User: Which surface of the target does this antibody Fv cover? The target is a DUF2218 domain-containing protein from Roseobacter.

Target: MDMSKLTGTFATPFAAKYMTQLCKHWAHKGAAEWTDTAGSVTLPFGHLSFQATEDRLMATVTLAEGSDATTAKEVMDSHLQRFAFREGFEQMQWADTG

Starting design: VH: QVQLVQSGAEVKKPGASVKVSCKAFGYTFTRYSIHWVRQAPGQGLEWVGWIYPLIGDTNYAQKFQGRVTMTRDTSISTAYMELSRLRSDDTAVYYCARDNKYSNGMEIWGQGTMVTVSS VL: DIQMTQSPSSVSASVGDRVTIACRASESVDEQLNWYQQRPGKAPQLLIYAADSLQSGVPSRFSGSGSGTDFTLTINSLQPEDFATYYCQQTDSSPYTFGGGTKLEIK

Computed backbone of the complex, before any changes:
């Protein structure tokens, strides 16, 4: 089965910091793994894959069967808002790739 | 107005379970996490865990893992905390609290629910 | 678990005084540090989030500072309604631990 994919980007010099914060937030029960530049998280709506560069955070969501893309975007955006509020973050730049 | 209203006081015997409810008013229930915090008589605050109502994701403090279950019913904007195998040192006021939209600070608190565990 | 140590455990002060309360984390929590006020018989109320951000509706006499492991809550020009217990809390990593509290008594 092809699973739908969403890609979100956020231009920021703090990409690795935010990625680590998101992964630590979801690290309970061993659901997350990360390095200095990459991370992954498994959630009920799908699998999140992160890439952090010097100037951007990229998130790829592979939706689980039957899951809603709007829900996945809201989860990502709302949790990033908590860590990136000093930069005035509201939402990632989302693109559907699947 | 934004508020959280909790269920009433409970008296339980050791070994029983308690389920405390927390009904949300005045905001979009699914957009914020609900935390549970307890305070034993004369003692400080102790974090129990959180639930994110949109997807039902939970995180529990290790000391409660296996005894606490946090759930929600989004159709009635209500979060629940159930604590099982109660013992006397679970006697406390249990609070629910909603975090800040742009932080993990617990901005809105319920009135608290006293749970007394005694024989 | 990250341990949060508050000092002093209690303080007595007069109306108009400046009071400072310290909070130390056992490891860095960056700026993920909150302060709460709890009046007797009441639920806690958020004063400061993210170390130094004043919560809406909180008087400007309250301020927070610090990052990493060392944090301070300051109350300028203490008022009678500031009689309460104050707690710090880190939210960098689970469990989101609280400090032991500082009881402020108004003379």
């Amino acid at each position: 089965m092809d699973m739908s994919k969403l890609t979100g980007t956020f231009a920021t010099p703090f990409a690795a910091k935010y990625m680590t914060q998101l992964c630590k937030h979801w690290a309970h029960k061993g659901a997350a793994e990360w390095t200095d530049t990459a991370g992954s998280v498994t959630l009920p709506f799908g699998h999140l894959s992160f890439q952090a560069t010097e100037d951007r955070l990229m998130a790829t969501v592979t939706l689980a069967e039957g899951s809603d893309a709007t829900t996945a975007k809201e989860v990502m955006d709302s949790h990033l808002q908590r860590f990136a509020f000093r930069e005035g973050f509201e939402q990632m730049q989302w693109a559907d790739t699947g | 107005q934004v508020q959280l209203v909790q269920s009433g006081a409970e008296v339980k015997k050791p070994g029983a379970s308690v389920k405390v409810s927390c009904k949300a008013f005045g905001y979009t229930f699914t957009r914020y996490s609900i935390h549970w915090v307890r305070q034993a008589p004369g003692q400080g605050l102790e974090w129990v865990g959180w639930i994110y109502p949109l997807i039902g994701d939970t995180n529990y403090a290790q000391k409660f893992q296996g005894r606490v279950t946090m759930t929600r019913d989004t159709s009635i904007s209500t979060a629940y905390m159930e604590l099982s195998r109660l013992r006397s040192d679970d006697t406390a006021v249990y609070y629910c609290a909603r975090d800040n939209k742009y932080s993990n600070g617990m901005e809105i608190w319920g009135q608290g629910t006293m749970v007394t565990v005694s024989s | 678990d990250i341990q949060m140590t508050q000092s002093p455990s209690s303080v007595s002060a007069s109306v108009g005084d400046r009071v400072t309360i310290a909070c130390r984390a056992s490891e860095s929590v960056d700026e993920q540090l909150n302060w709460y006020q709890q009046r007797p018989g009441k639920a806690p109320q958020l004063l400061i989030y993210a170390a130094d951000s004043l919560q809406s509706g909180v008087p400007s006499r309250f301020s927070g500072s610090g990052s990493g492991t060392d944090f301070t809550l300051t109350i300028n020009s203490l008022q009678p309604e500031d009689f309460a217990t104050y707690y710090c809390q880190q939210t960098d990593s689970s469990p989101y631990t609280f400090g032991g509290g500082t009881k402020l008594e108004i003379k």

Reply: It covers a mostly helical face with positive charges (Lys17, Lys24, Arg82, Arg86) and rings (His25, His28, Phe45, His79, Phe85). The heavy chain takes Arg82, Phe45 and the histidines, the light chain pairs acids with the other charges, and both reach Phe85. All structures and binding effects here are computed, not measured. Numbering runs sequentially along each chain, and antibody residues are marked heavy or light.

User: Does heavy Tyr52Phe make the association less stable?

Reply: No, predicted stability is about the same. The tyrosine, in CDR-H2, hydrogen-bonds to target Ser78 and rests against His79. Phenylalanine keeps only the ring contact, and heavy Asn59 leaves target His28. The hydroxyl seems dispensable, and the starting sequence remains the working design.

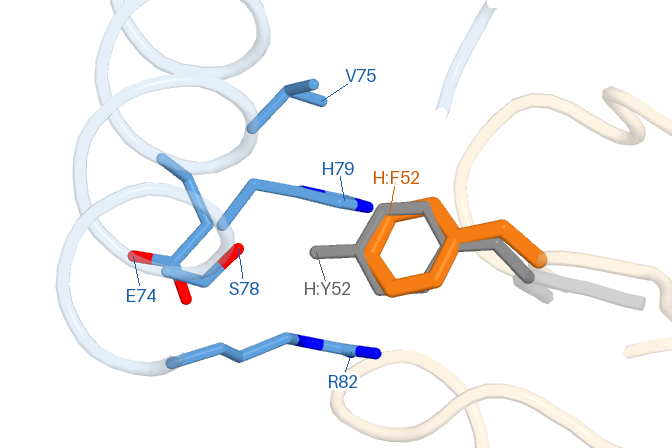
Heavy Tyr52Phe, with the old side chain gray, the new one orange, and target residues including Ser78 and His79 blue. Only one of the repeated predictions is pictured each time, with dashes for its possible hydrogen bonds; the description keeps to bonds found in a majority of the models.

User: Evaluate light Tyr49Arg: better binder, worse binder, or equivalent?

Reply: A worse binder, by prediction. This framework tyrosine lies against target Phe85, which arginine only grazes. A flexible, charged side chain is probably a poor substitute for ring-to-ring packing, so tyrosine stays.

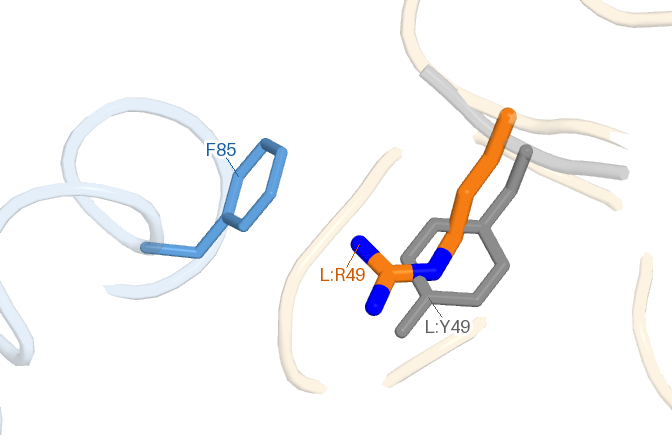
Light Tyr49Arg beside target Phe85.

User: Should I expect heavy Leu54Val to boost binding?

Reply: No, expect a decline. Leucine in CDR-H2 packs against target Thr71 and Glu74, while valine just brushes Thr71 and Val75. Neighboring heavy Ile55 also loses target Val75. The shorter side chain apparently cannot reach this helix as well, and leucine is kept.

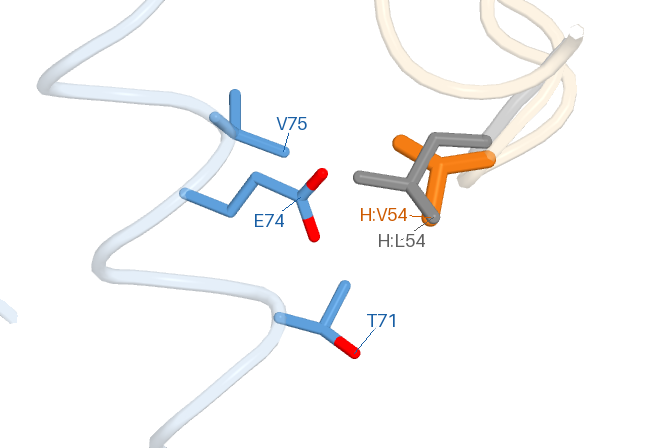
Heavy Leu54Val with target Thr71, Glu74 and Val75.

User: How does heavy Asp99Glu change affinity for the target?

Reply: It probably leaves it unchanged, according to the prediction. Either acid at this CDR-H3 position forms a salt bridge with target Arg82, suggesting that the charge pair tolerates an extra carbon. The working design retains aspartate.

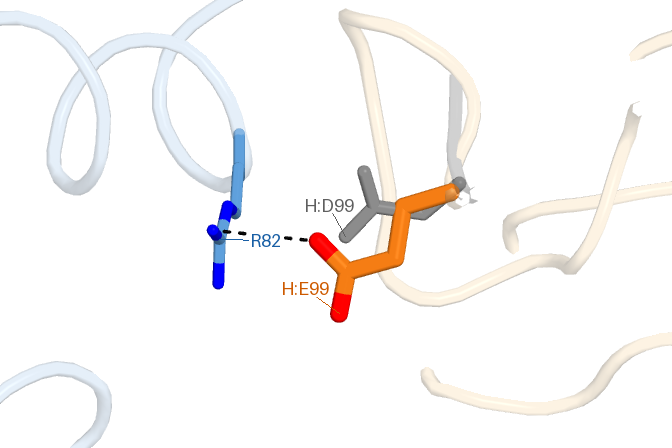
Heavy Asp99Glu with target Arg82.

User: Does heavy Asn104Phe + light Ser53Val make the association less stable?

Reply: No, the modelled association becomes more stable. In CDR-H3, asparagine hardly reaches target Arg82, whereas phenylalanine nestles among His25, His79, Arg82 and Phe83. In CDR-L2, valine packs against target Phe85, which serine only skims.

Elsewhere, heavy Asn100 and Ser103 gain backbone hydrogen bonds to target Arg82 as heavy Ser33 loses its bond there, and heavy Ile55 picks up target Pro44. Both mutations plausibly bury more nonpolar surface, but this variant cannot divide the credit. It becomes the working design.

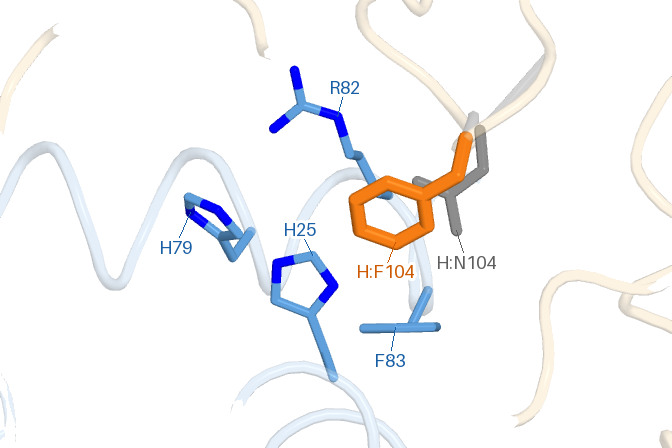
Heavy Asn104Phe among target His25, His79, Arg82 and Phe83.

User: Is heavy Thr58Ile a better binder, a worse one, or equivalent?

Reply: A better binder in the prediction, so it is carried forward. Both residues make the same backbone hydrogen bond from CDR-H2 to target His28, and the contacts do not explain the gain.

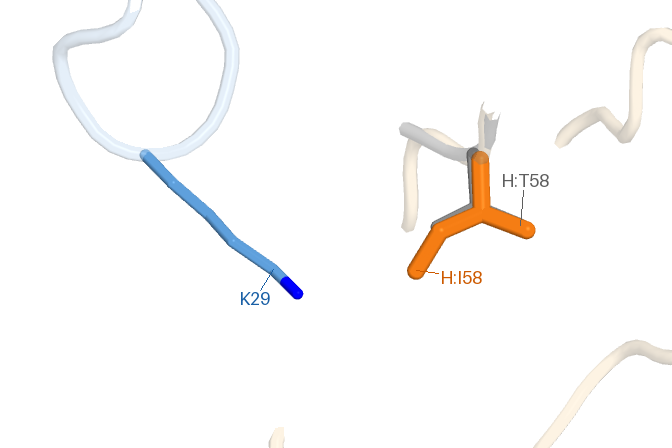
Heavy Thr58Ile with target Lys29.

User: Should I expect a boost from heavy Arg31Lys?

Reply: No, expect no change. In these models, both CDR-H1 side chains sit at the fringe of target Glu74 and Arg82. Exchanging one positive residue for another at so loose a contact seems to matter little, and arginine stays.

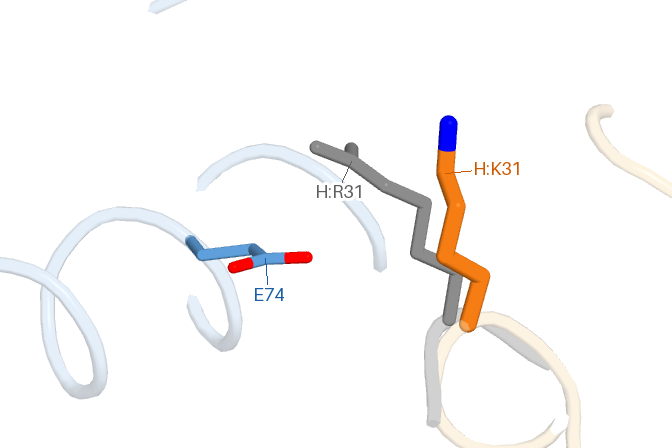
Heavy Arg31Lys near target Glu74.

User: How does heavy Asp57Asn + heavy Ser103Asp change affinity?

Reply: It lowers predicted affinity sharply. In the working design, heavy Asp57 in CDR-H2 hydrogen-bonds to target His28, and heavy Ser103 in CDR-H3 has a backbone bond to target Arg82. The variant cannot be placed reliably on the target, so its contacts are unknown and neither mutation can be singled out. Both are dropped.

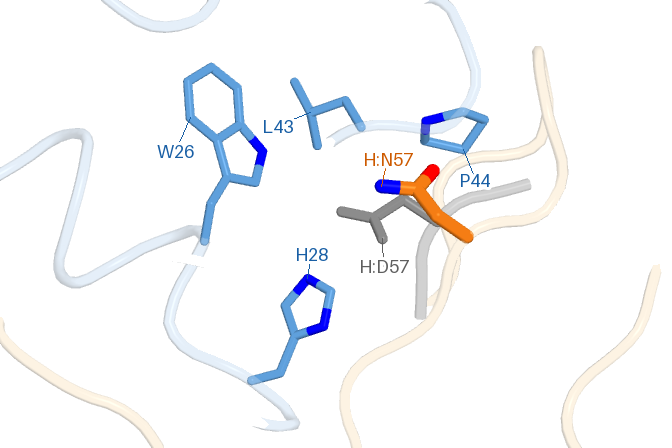
Heavy Asp57Asn, with the variant laid onto the earlier design's pose, near target Trp26, His28, Leu43 and Pro44.

User: Does heavy Asn59Val destabilize the association?

Reply: Yes, it is predicted to be less stable. Valine still lies against target His28 as asparagine does, but adjacent heavy Ile58 loses its backbone bond to that histidine. The branched side chain may shift this part of CDR-H2, and asparagine remains.

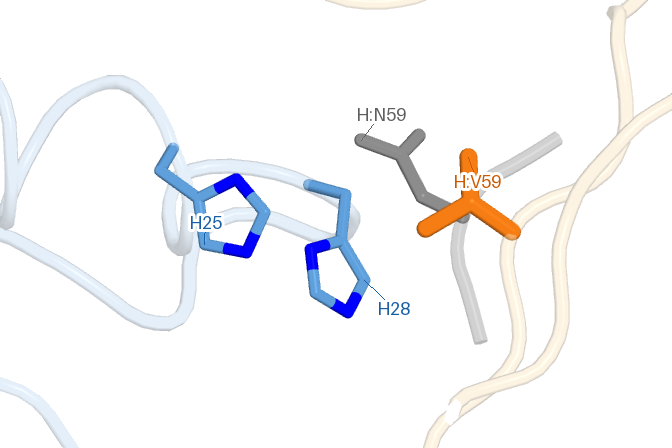
Heavy Asn59Val with target His25 and His28.

User: Evaluate heavy Tyr102Leu: better, worse, or equivalent?

Reply: A far worse binder, as modelled. Both residues contact target Phe85, but with leucine, heavy Phe104 loses target His79. The flat tyrosine ring may help hold CDR-H3 in shape, though the contacts only partly explain so large a drop. Tyrosine is kept.

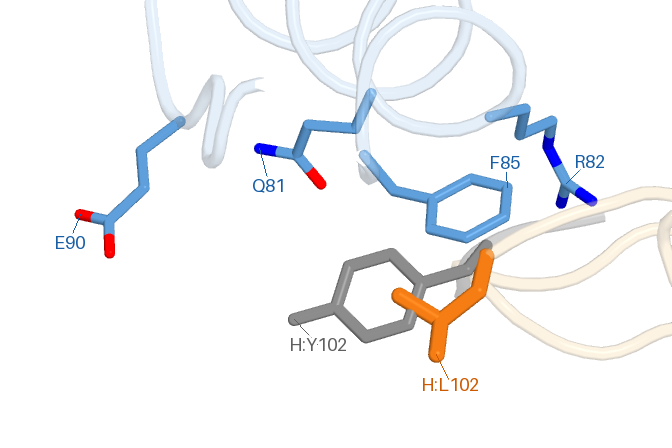
Heavy Tyr102Leu with target Gln81, Arg82, Phe85 and Glu90.

User: Should I expect light Asp30Arg + light Gln32Ser to boost binding?

Reply: No, expect a steep decline. In CDR-L1, arginine packs against target Lys17 and Gln21, which aspartate scarcely meets, but it brings positive charge close to Lys24. Serine gives up glutamine's packing against target Phe83 and only grazes Gln21. Heavy Ser103 also loses its backbone bond to target Arg82. Repulsion and lost packing could both contribute, and neither mutation is adopted.

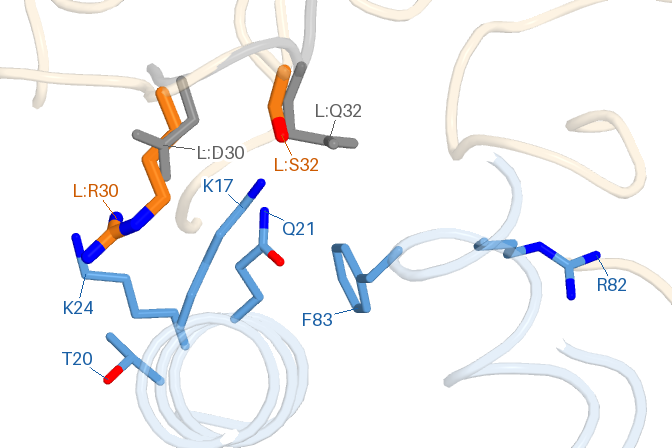
Light Asp30Arg + light Gln32Ser with target residues including Lys17, Gln21, Lys24 and Phe83.

User: What does heavy Tyr52Phe + heavy Lys101Pro do to affinity?

Reply: Predicted affinity stays about the same. Phenylalanine keeps target His79 but loses Val75. Proline in CDR-H3 gives up lysine's salt bridge to target Glu90 and sits loosely by Ser78, Gln81 and Arg82. Heavy Asp57 loses its bond to target His28, while heavy Tyr102 gains packing against target Gln81 and light Glu31 bonds to target Gln21. Gains and losses may cancel, and the working design is unchanged.

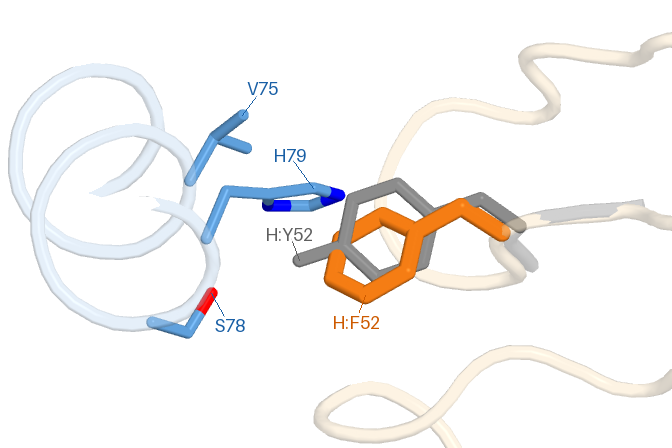
Heavy Tyr52Phe with target Val75, Ser78 and His79.

User: Does heavy Phe104Ser make the association less stable?

Reply: Yes, computed stability falls. Serine leaves the pocket formed by target His25, His79, Arg82 and Phe83, keeping only a faint touch on Arg82. Heavy Asn100 and Ser103 lose their backbone bonds to that arginine, although light Tyr49 gains contact with target Phe85. The phenylalanine stays; it appears both to fill the pocket and to position its loop.

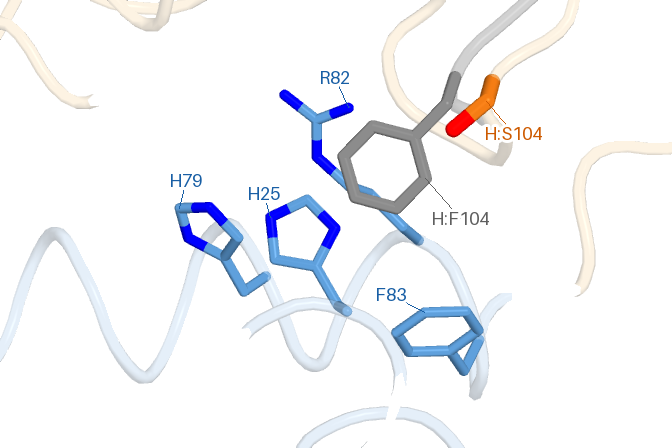
Heavy Phe104Ser among target His25, His79, Arg82 and Phe83.

User: Evaluate heavy Phe104His: better, worse, or equivalent?

Reply: A much worse binder, by prediction. Histidine packs against and hydrogen-bonds to target His25 and Arg82, but lacks phenylalanine's contacts with His79 and Phe83. Light Tyr96 loses its bond to target His25, while heavy Asp57 gains one to target Trp26 and heavy Tyr102 meets target Gln81. Burying a polar ring may cost more than the new bonds repay, which could explain why it fares worse than the small serine. Phenylalanine is retained.

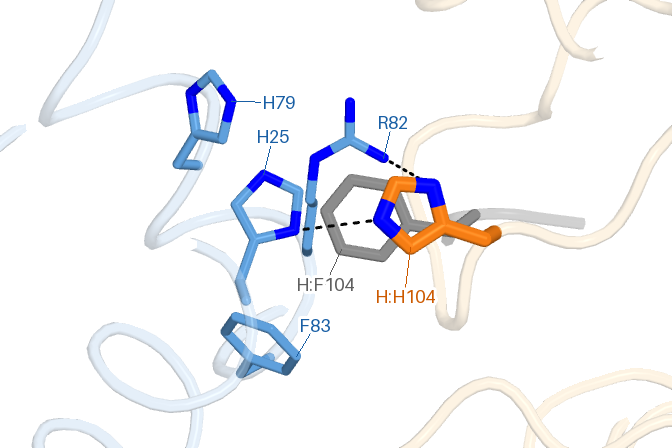
Heavy Phe104His among target His25, His79, Arg82 and Phe83.

User: Should I expect heavy Asn100His to boost binding?

Reply: Yes, a boost is predicted, and histidine joins the working design. This CDR-H3 position makes a backbone hydrogen bond to target Arg82 with either side chain, so the contacts leave the improvement unexplained.

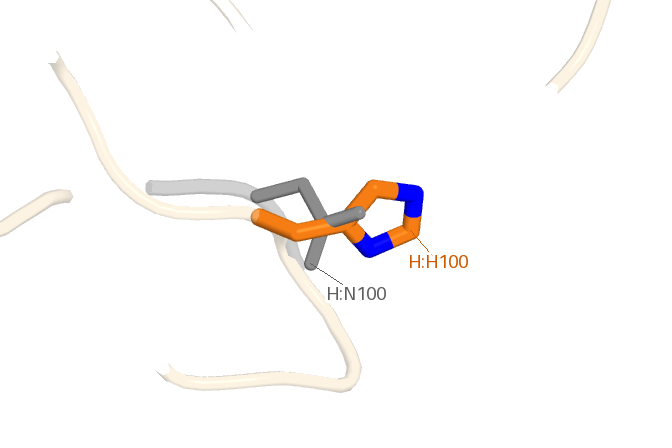
Heavy Asn100His, with no target residue close enough to be drawn.

User: How does light Asp30Ser + light Ala50Val change affinity?

Reply: It is expected to lower it, so the pair is set aside. Serine in CDR-L1 is as peripheral to target Lys17 and Gln21 as aspartate. Valine in CDR-L2 preserves alanine's packing against target Phe85 and its backbone bond to Arg86. The contacts show no cause, though lost negative charge near the lysines or crowding by valine is possible.

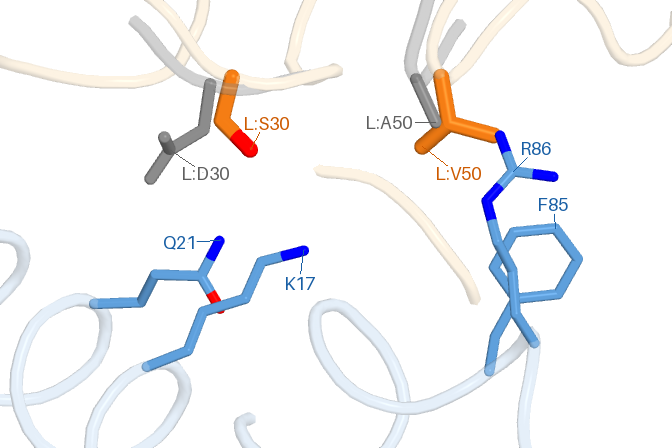
Light Asp30Ser + light Ala50Val with target Lys17, Gln21, Phe85 and Arg86.

User: Does heavy Ser103Tyr make the association less stable?

Reply: Yes, the modelled association weakens. This CDR-H3 serine now only brushes target Arg82. Tyrosine reaches target Phe85, and light Gln32 trades packing against target Phe83 for a bond to Gln21. However, heavy Asp99 loses its salt bridge to target Arg82, and light Tyr96 its bond to target His25. The added bulk seems to unsettle existing contacts, so serine stays.

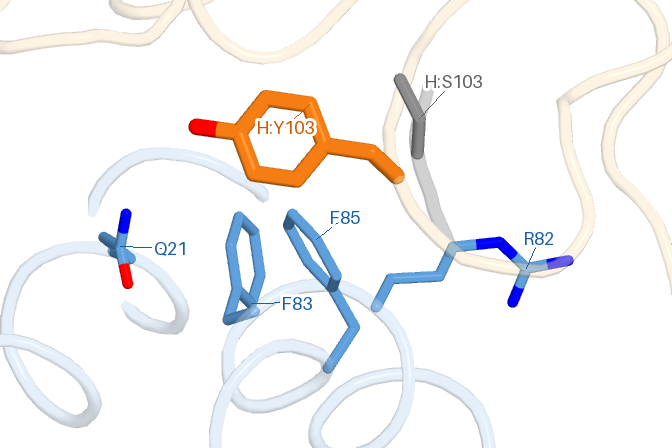
Heavy Ser103Tyr with target Gln21, Arg82, Phe83 and Phe85.

User: Which design comes out best overall?

Reply: The one carrying heavy Thr58Ile + heavy Asn100His + heavy Asn104Phe + light Ser53Val. It is predicted to bind far better than the start, with a confidently modelled interface.

Final design: VH: QVQLVQSGAEVKKPGASVKVSCKAFGYTFTRYSIHWVRQAPGQGLEWVGWIYPLIGDINYAQKFQGRVTMTRDTSISTAYMELSRLRSDDTAVYYCARDHKYSFGMEIWGQGTMVTVSS VL: DIQMTQSPSSVSASVGDRVTIACRASESVDEQLNWYQQRPGKAPQLLIYAADVLQSGVPSRFSGSGSGTDFTLTINSLQPEDFATYYCQQTDSSPYTFGGGTKLEIK

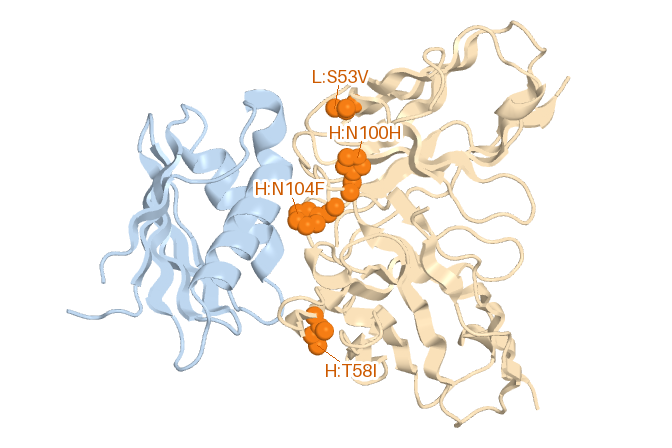
The final complex, with the target pale blue, the binder pale orange, and side chains that differ from the start as orange spheres.

User: What does this target want from a binder?

Reply: The predictions favor a nonpolar ring at heavy 104, between target His25, His79, Arg82 and Phe83. They also favor surrounding target Phe85 with heavy Tyr102 and light Tyr49, Ala50 and Val53. In CDR-H2, heavy 52 accepts tyrosine or phenylalanine, heavy 54 prefers leucine's reach, and heavy Asp57, Ile58 and Asn59 hold target His28. Heavy Ile58 and His100 are favored for reasons the contacts do not reveal.

Acids meet the target's positive charges: aspartate or glutamate at heavy 99 for Arg82, and light Glu31, Asp52 and Asp92 for Lys17, Arg86 and Lys24 respectively.

The predictions disfavor serine or histidine at heavy 104, replacing the rings beside target Phe85, valine at heavy 54 or 59, and tyrosine at heavy 103. Positive charge near target Lys24 also looks risky, though that evidence comes only from a paired mutation.